Client: The target is a bacterial ester cyclase: MTRLKTQTAFSWRFACVGFCFASLINLAVARGESKMQFGKPDVLIVSADLQGERRQSLIDAAQQFYTFWNAGDPALLSRVISPSFTDRALPPGRPQGPGGPLFAFRQFTKAVPDLRCEVLQQIIVQDRVVSHLRFTGHFSGDFGSLHGHGQEVDFIATDIIRIDARGQITDNWHLEDNLTFLKQIGAVPQ

The starting minibinder is: MKEEIIKKIEEVIERLEKEKEEGKISKKTEKALNYLAKELKKSGMEGVEIFAEKLKERKGNFKYNVDFLIEILEIYLKFLKEE

In silico complex, binder last:
Amino acid sequence: MTRLKTQTAFSWRFACVGFCFASLINLAVARGESKMQFGKPDVLIVSADLQGERRQSLIDAAQQFYTFWNAGDPALLSRVISPSFTDRALPPGRPQGPGGPLFAFRQFTKAVPDLRCEVLQQIIVQDRVVSHLRFTGHFSGDFGSLHGHGQEVDFIATDIIRIDARGQITDNWHLEDNLTFLKQIGAVPQ
Amino acid sequence: MKEEIIKKIEEVIERLEKEKEEGKISKKTEKALNYLAKELKKSGMEGVEIFAEKLKERKGNFKYNVDFLIEILEIYLKFLKEE
């Protein structure tokens, strides 16, 4: 039962004293690996001229950004986003600047509380990281005046982010398959 | 100048934590948010302006909106302190 089996902080509060540390450790390791994989790309292609600390910095910043898109932790966002961050495809109503991705996350998870972001392919050239993304979950919350009934959500997106020399994200050019999303939630006809 | 903004953010966060439980923001908090929205926008840090009216009128989920505003302010506070 997922609600009881989430192996969450609540389960850890009731963990058996002394008996099952080995079992709890194994379970925690499995959960940690699963959580890390949501921000890690399935396919990673890095330009051959990117090496050393710069290469790793780009990989790490991108992975933390997409881990944020799964975890919703503002501290994760603040570690990798530049104070000068600019959304280069700013949707109507979203504030520009480094708080914008949190606004986007909150808007989507209000509609789709179990939103997951998978990085299917990631390409790194110079200071650009291109990510082909898949968002999944269930429309069980609210989107404007629409109320969800658990409709499945499954749509793709593409991000192009720029990462500066300090390893901070300064720009995002992005496009989402909004038509598929709107059809899935019933905002427009199938 | 920057130190004044940092102090104001810290004070506003503290008041917001208290006022969240009261179900409304004070006029002092509203004025501080308006001031911070203007100053932070000069540095490209938008978003605070969305909350002054929303919290005053208690539109939507008040506690959620207070928590969200605090998260934004904490991000901006980190950036200002690390300059």

Consultant: All structures and outcomes here are computational predictions, with no experimental confirmation.

Client: The first round makes Y64E and F68L in the binder's fourth helix. Tyr64 rests against target Arg106, and Phe68 against target Leu102, Phe103 and Arg106. What happens?

Consultant: The pair is predicted to boost binding greatly and becomes the current lead. Glu64 forms a salt bridge with target Lys110, while Leu68 stays against target Phe103 and Arg106. The binder shifts, and its Gly47 gains a backbone hydrogen bond with target Gln96. Charge pairing plausibly helps, though neither substitution is tested alone.

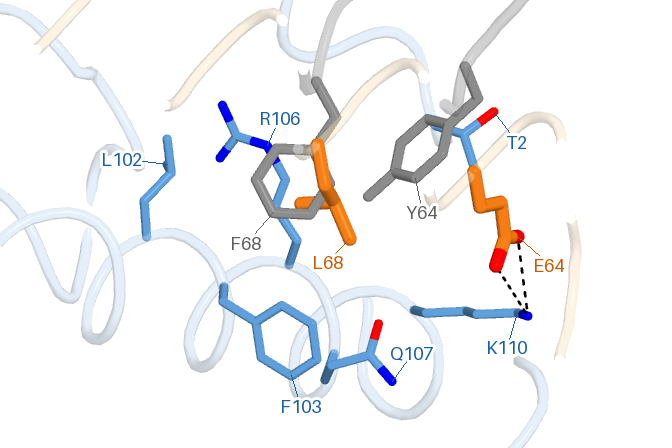
Y64E and F68L beside target Phe103, Arg106 and Lys110, with old side chains gray, new ones orange and target residues blue. These views use one predicted model apiece and draw its polar contacts as dashes; the text counts only contacts that most of the models share.

Client: Next come M45R and N61D, both in binder loops. Met45 touches target Pro83, and Asn61 has no steady partner.

Consultant: This variant ranks lower, so the lead stays. Arg45 lies against target Pro98, and the backbone bond to target Gln96 passes from binder Gly47 to Glu46. Binder Ile50 and Phe51 lose some packing, which may be the cost.

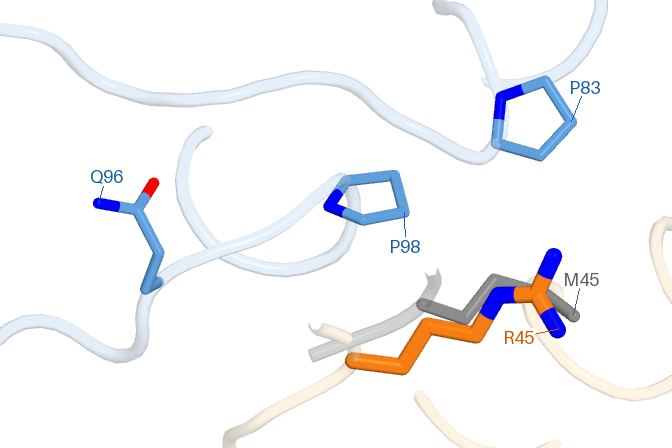
M45R near target Pro83, Gln96 and Pro98.

Client: What about K28E and I75L? Lys28, in the second helix, is off the interface, and Ile75, in the fourth, touches target Pro74.

Consultant: They are expected to enhance affinity, and both are carried forward. Glu28 makes no steady contact, but Leu75 and binder Lys78 meet target Ser78, and binder Lys54 hydrogen-bonds to the backbone of target Gly93. Leucine's different branching may seat the helix better.

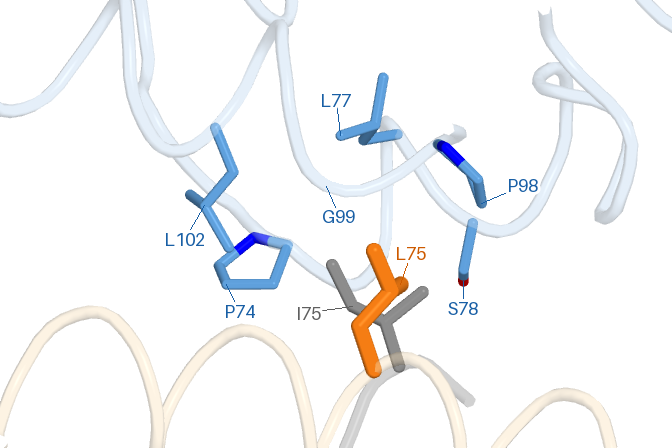
I75L near target Pro74, Ser78 and Leu102.

Client: And E39I with D67E? These sit in the second and fourth helices, neither steadily touching the target.

Consultant: The ranking is essentially unchanged, and neither is kept. The new side chains also stay clear of the target, which probably explains it.

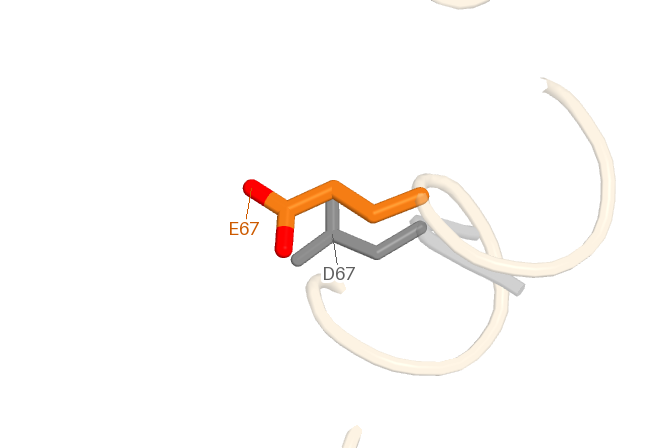
D67E, with no target residue near enough to draw.

Client: Now M45R comes with L55I. Met45 contacts target Pro83, while Leu55, in the third helix, has no target partner.

Consultant: This one underperforms badly in silico. The binder docks differently, with neither new residue engaging the target. Altered packing within the binder is possible, but the contacts don't establish a cause.

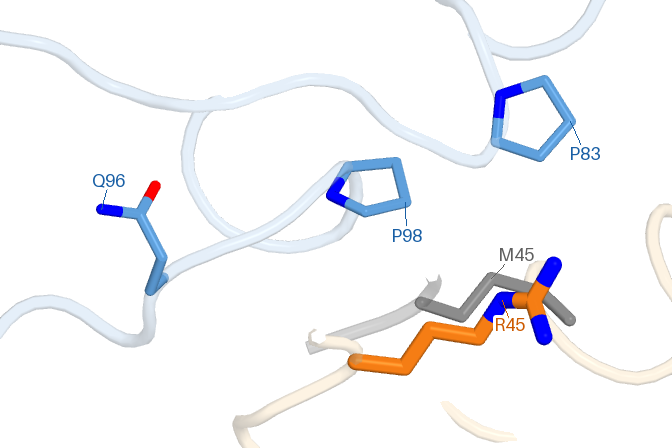
M45R alongside target Pro83, Gln96 and Pro98.

Client: What of E64F and E71W? Glu64 pairs with target Lys110. Glu71, on the same helix, pairs with target Arg106 and touches target Leu102.

Consultant: They are predicted to impair binding severely. In a different pose, Phe64 meets target Phe103 and Arg106, while Trp71 spreads across target residues including Leu77, Ile81 and Pro98 and bonds to the backbone of target Pro74. The added aromatic surface apparently cannot make up for the salt bridges.

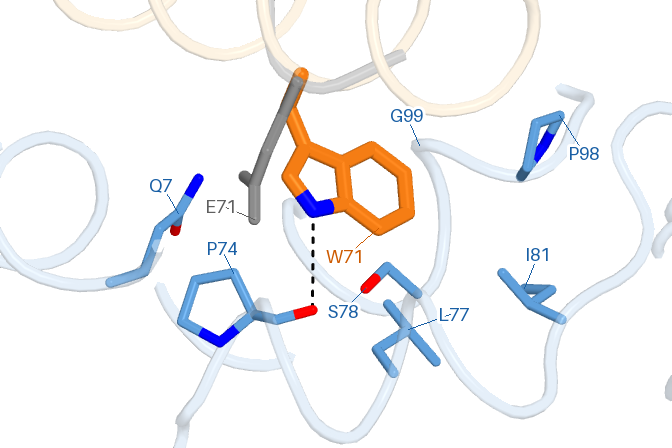
E71W near target Pro74, Leu77, Ile81 and Pro98, with the old binder laid onto the new pose.

Client: Then E64T and F79Y? Glu64 has its bridge to target Lys110, and Phe79, late in the fourth helix, lies against target Ser78, Pro83 and Pro98.

Consultant: The variant ranks far lower. No reliable docking emerges, so new contacts can't be read. Threonine lacks the charge for the bridge, and tyrosine's hydroxyl may suit the proline patch poorly.

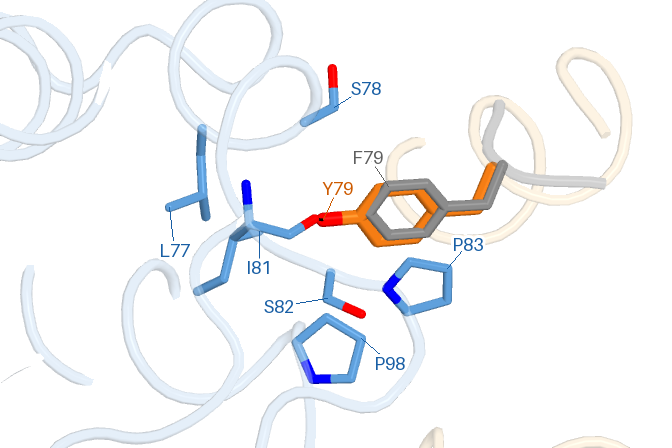
F79Y near target Ser78, Ile81, Pro83 and Pro98.

Client: How about E71K and Y76F? Glu71 meets target Arg106 and Leu102, and Tyr76, also in the fourth helix, rests on target Pro98.

Consultant: These are expected to reduce affinity sharply. The binder's placement becomes uncertain. Lysine would put a positive charge beside target Arg106, a likely repulsion, though losing the tyrosine hydroxyl could matter too.

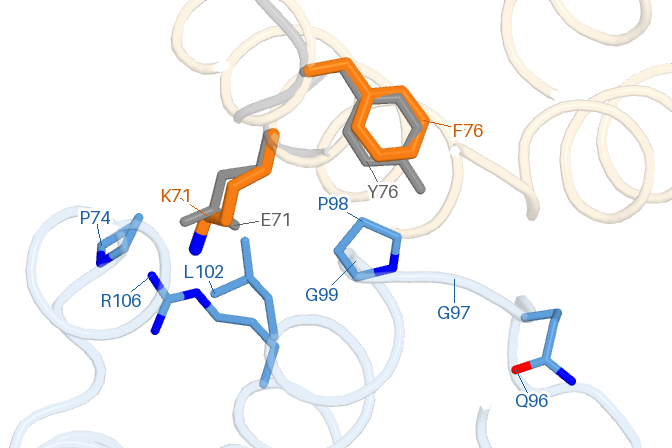
E71K and Y76F near target Pro98, Gly99 and Arg106, with the variant laid onto the earlier pose.

Client: Next are I50Q and E71L. Ile50, in the third helix, touches target Gly93 and Pro95, and Glu71 bridges to target Arg106.

Consultant: The pair is predicted to diminish binding greatly. Gln50 still reaches target Pro95 and Leu71 touches target Leu102, but the salt bridge is gone. That suggests packing alone is insufficient at binder position 71, although a polar residue at 50 may share the blame.

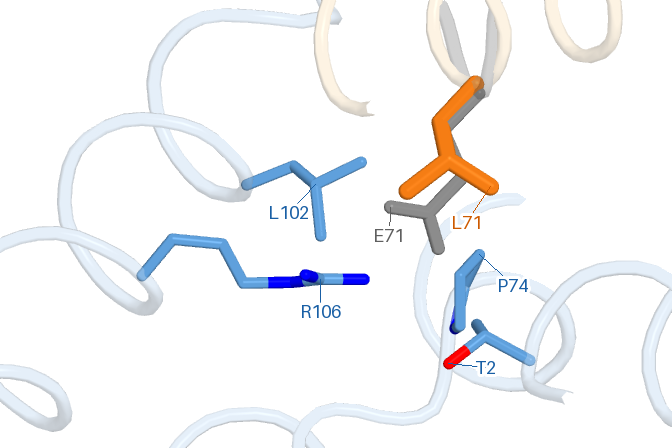
E71L near target Leu102 and Arg106, with the old binder laid onto the new pose.

Client: What do G47M and L75Q do? Gly47, in a loop, bonds backbone to backbone with target Gln96, and Leu75 touches target Ser78.

Consultant: They rank far below the current lead, and no dependable pose results. Glycine may permit a loop shape that methionine resists, or glutamine may pack less well than leucine.

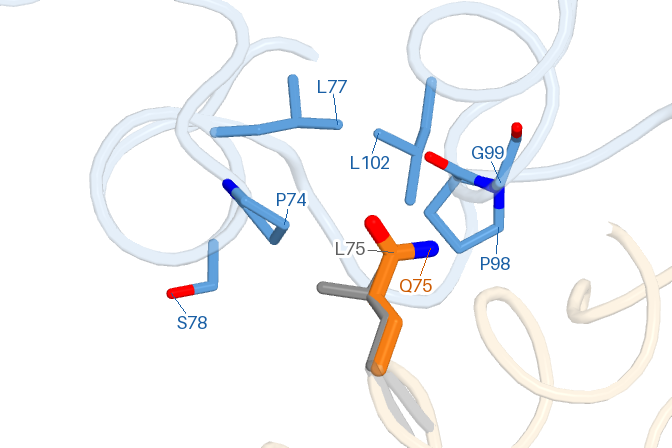
L75Q near target Pro74 and Ser78, with the variant laid onto the earlier pose.

Client: And M45L with Y76W? Met45 sits against target Pro83, and Tyr76 against target Pro98.

Consultant: In silico, this underperforms by a wide margin. The complex is too uncertain to interpret, but tryptophan may be too bulky to lie against the target loop.

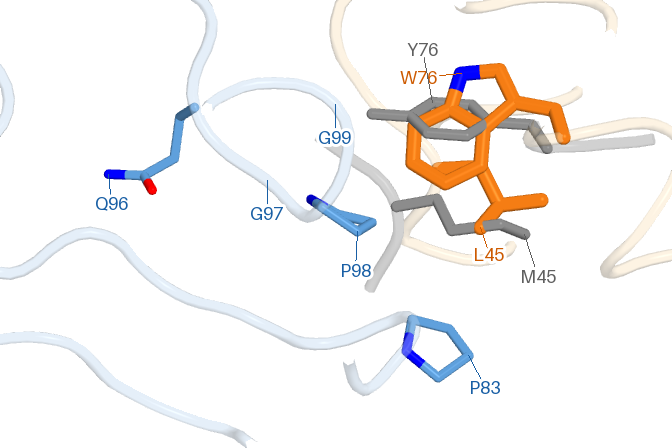
M45L and Y76W near target Pro83, Pro98 and Gly99.

Client: Now S43R and M45D. Ser43, in the second helix, has no steady contact, and Met45 has target Pro83.

Consultant: They are predicted to impair binding heavily. The binder shifts, with Arg43 only grazing target Pro83 and Ser84, and Asp45 just brushing target Gln96. Binder Ile50 and Lys54 lose target Gly93. Aspartate is perhaps too short and polar to cover the prolines.

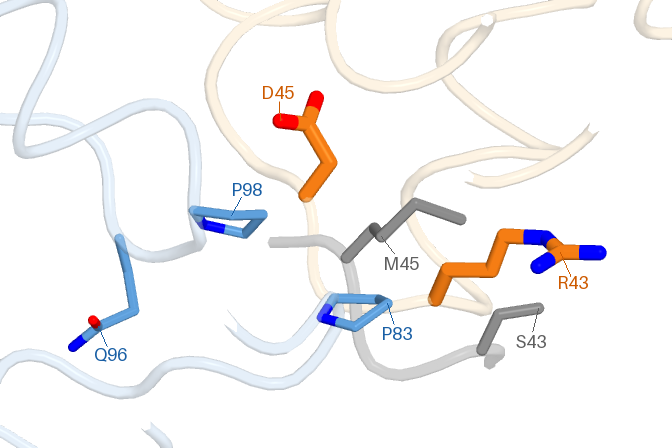
S43R and M45D near target Pro83, Gln96 and Pro98.

Client: What about I50E and K59G? Ile50 contacts target Gly93 and Pro95, while Lys59 is in a loop off the interface.

Consultant: That design ranks lower. Glu50 keeps target Pro95 but loses Gly93, Gly59 makes no steady contact, and binder Leu68 leaves target Arg106. A charged side chain probably suits this proline surface less than a nonpolar one.

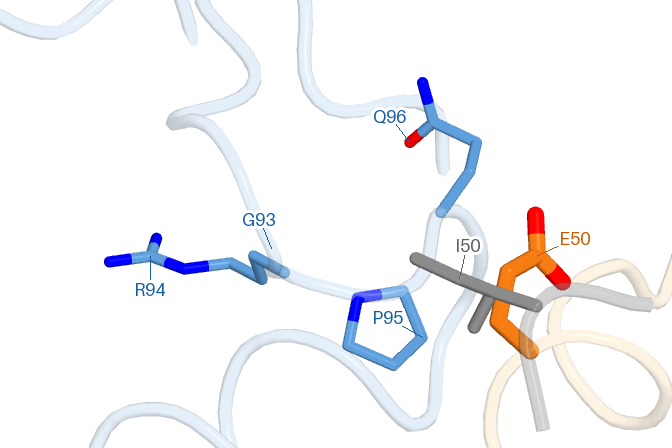
I50E near target Gly93, Arg94 and Pro95.

Client: Next, M45R is paired with F51L. Met45 touches target Pro83, and Phe51, in the third helix, touches target Pro95 and Phe103.

Consultant: This outperforms the current lead in silico and replaces it. Arg45 hydrogen-bonds to the backbone of target Pro83 and lies along target Pro98, while Leu51 keeps target Phe103. The pose shifts away from target Gly93, and binder Glu46 takes over from Gly47 in bonding to target Gln96. Since M45R also appears in two losing variants, its value seems to depend on context, and the smaller Leu51 may let it settle.

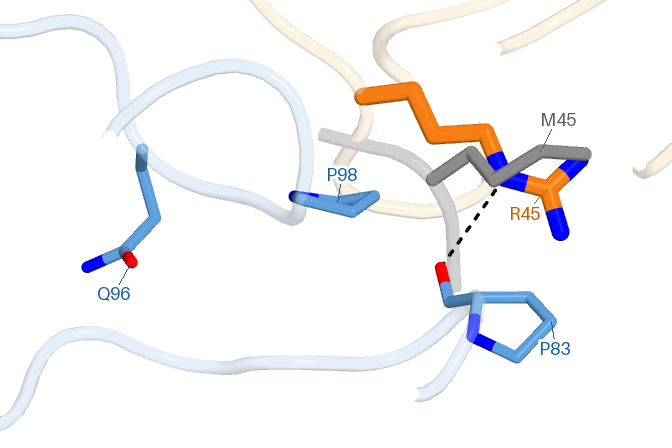
M45R with target Pro83, Gln96 and Pro98.

Client: Then E46Q and Y76V? Glu46, in a loop, touches target Pro95 and bonds to the backbone of target Gln96. Tyr76 now covers target Pro98 and Gly99, bonding to the latter's backbone.

Consultant: They are expected to reduce affinity greatly, and the binder finds no convincing placement. Valine has neither tyrosine's reach nor its hydroxyl, a plausible cause, though glutamine could also disturb the loop's hydrogen bonds.

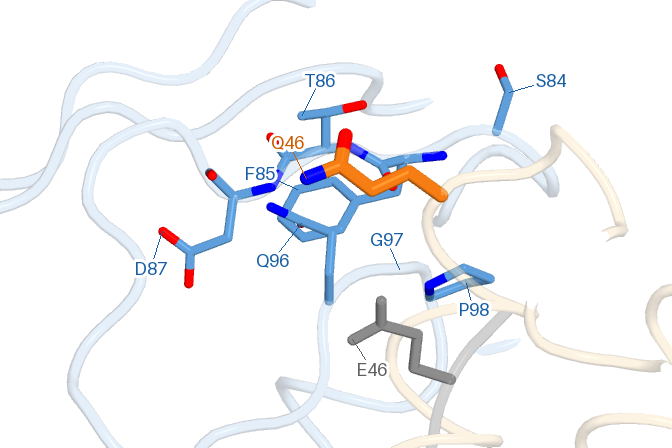
E46Q near target Gln96, Gly97 and Pro98, with the variant laid onto the earlier pose.

Client: How do E64K and F79N fare? Glu64 pairs with target Lys110, and Phe79 rests on target Pro83 and Pro98.

Consultant: They rank much lower. Lys64 has no steady partner, Asn79 retains only target Pro83, and binder Arg45 loses its bond to that proline's backbone. Like charges near target Lys110 and the missing aromatic ring could both contribute.

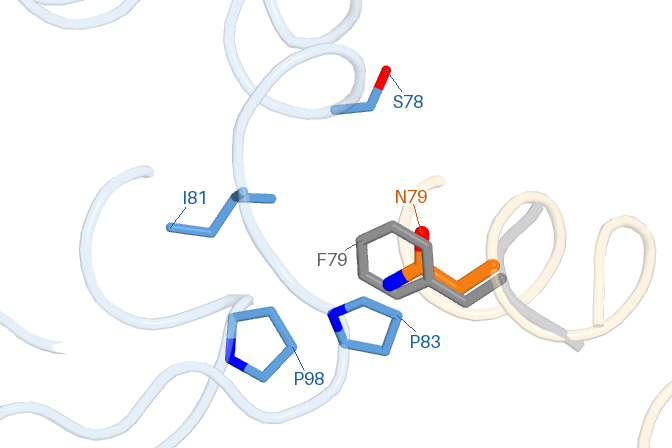
F79N near target Ile81, Pro83 and Pro98.

Client: And R45E with F79Y? Arg45 and Phe79 both engage target Pro83 and Pro98.

Consultant: The combination is predicted to diminish binding steeply. Glu45 bonds to the backbone of target Gly99, and Tyr79 to that of target Ile81, but both leave target Pro98. Binder Tyr76 loses its bond to target Gly99. The new hydrogen bonds seem not to repay what they displace.

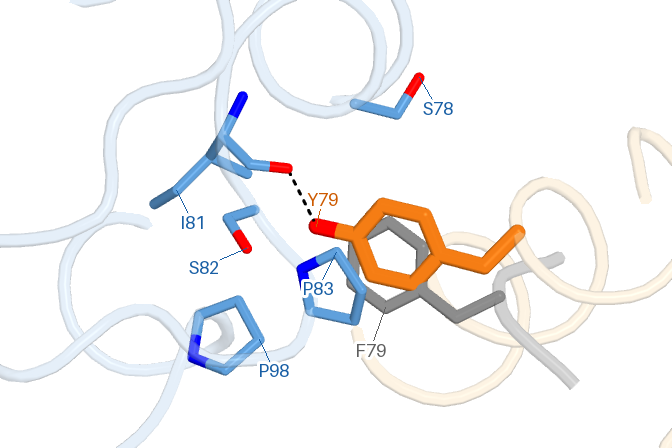
F79Y beside target Ile81, Pro83 and Pro98.

Client: What about R45M and A52L? Arg45 bonds to target Pro83 and lies on Pro98, while Ala52, in the third helix, has no target partner.

Consultant: This underperforms in silico, so the lead stands. Met45 touches both prolines without the hydrogen bond, Leu52 stays off the target, and binder Tyr76 loses target Gly99. Arginine may be preferable in this setting, but A52L clouds the comparison.

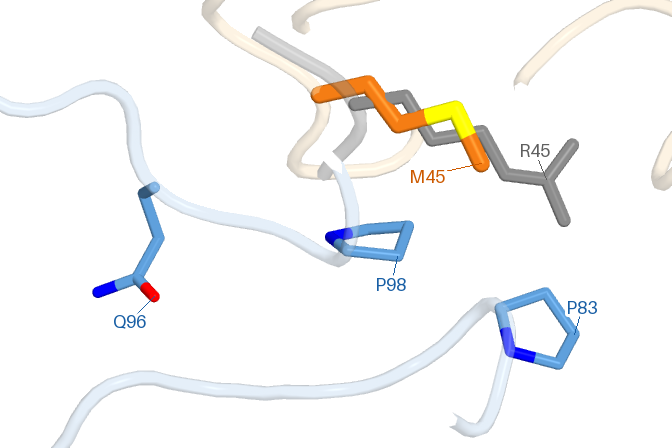
R45M near target Pro83, Gln96 and Pro98.

Client: Which design is best overall?

Consultant: The round fourteen design, which ranks far higher than the start and has a confidently predicted interface. It carries K28E, M45R, F51L, Y64E, F68L and I75L: MKEEIIKKIEEVIERLEKEKEEGKISKETEKALNYLAKELKKSGREGVEILAEKLKERKGNFKENVDLLIEILELYLKFLKEE

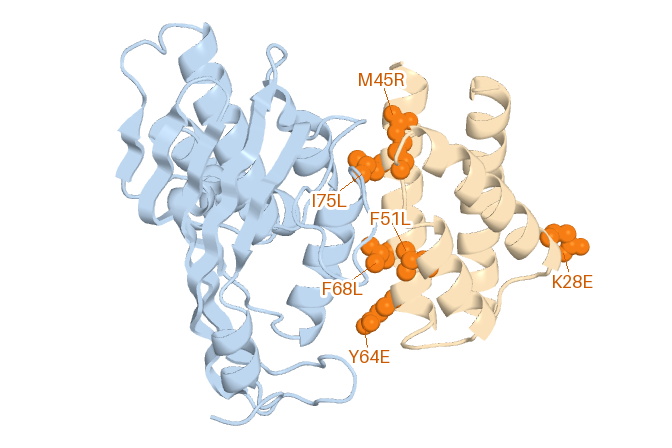
The whole final complex, with the target pale blue, the binder pale orange and side chains that differ from the start as orange spheres.

Client: So what does this target want from a binder?

Consultant: The predictions favor glutamates at binder positions 64 and 71, facing target Lys110 and Arg106. Beside them, the binder's aliphatic Ile50, Leu51, Leu68 and Ile72 gather around target Phe103, while its Leu75 and Lys78 meet target Ser78.

Along the target's proline-rich loops, they favor close packing with hydrogen bonds to exposed backbone: binder Glu46 to target Gln96, binder Tyr76 to target Gly99 and, when Leu51 is present, binder Arg45 to target Pro83. Binder Phe79 covers target Pro83 and Pro98.

Because substitutions come in pairs, each preference is an inference. Still, the predictions argue against removing or reversing the binder's negative charges at 64 and 71, putting acids at 45, replacing Gly47 or Tyr76, or making 50, 75 or 79 more polar.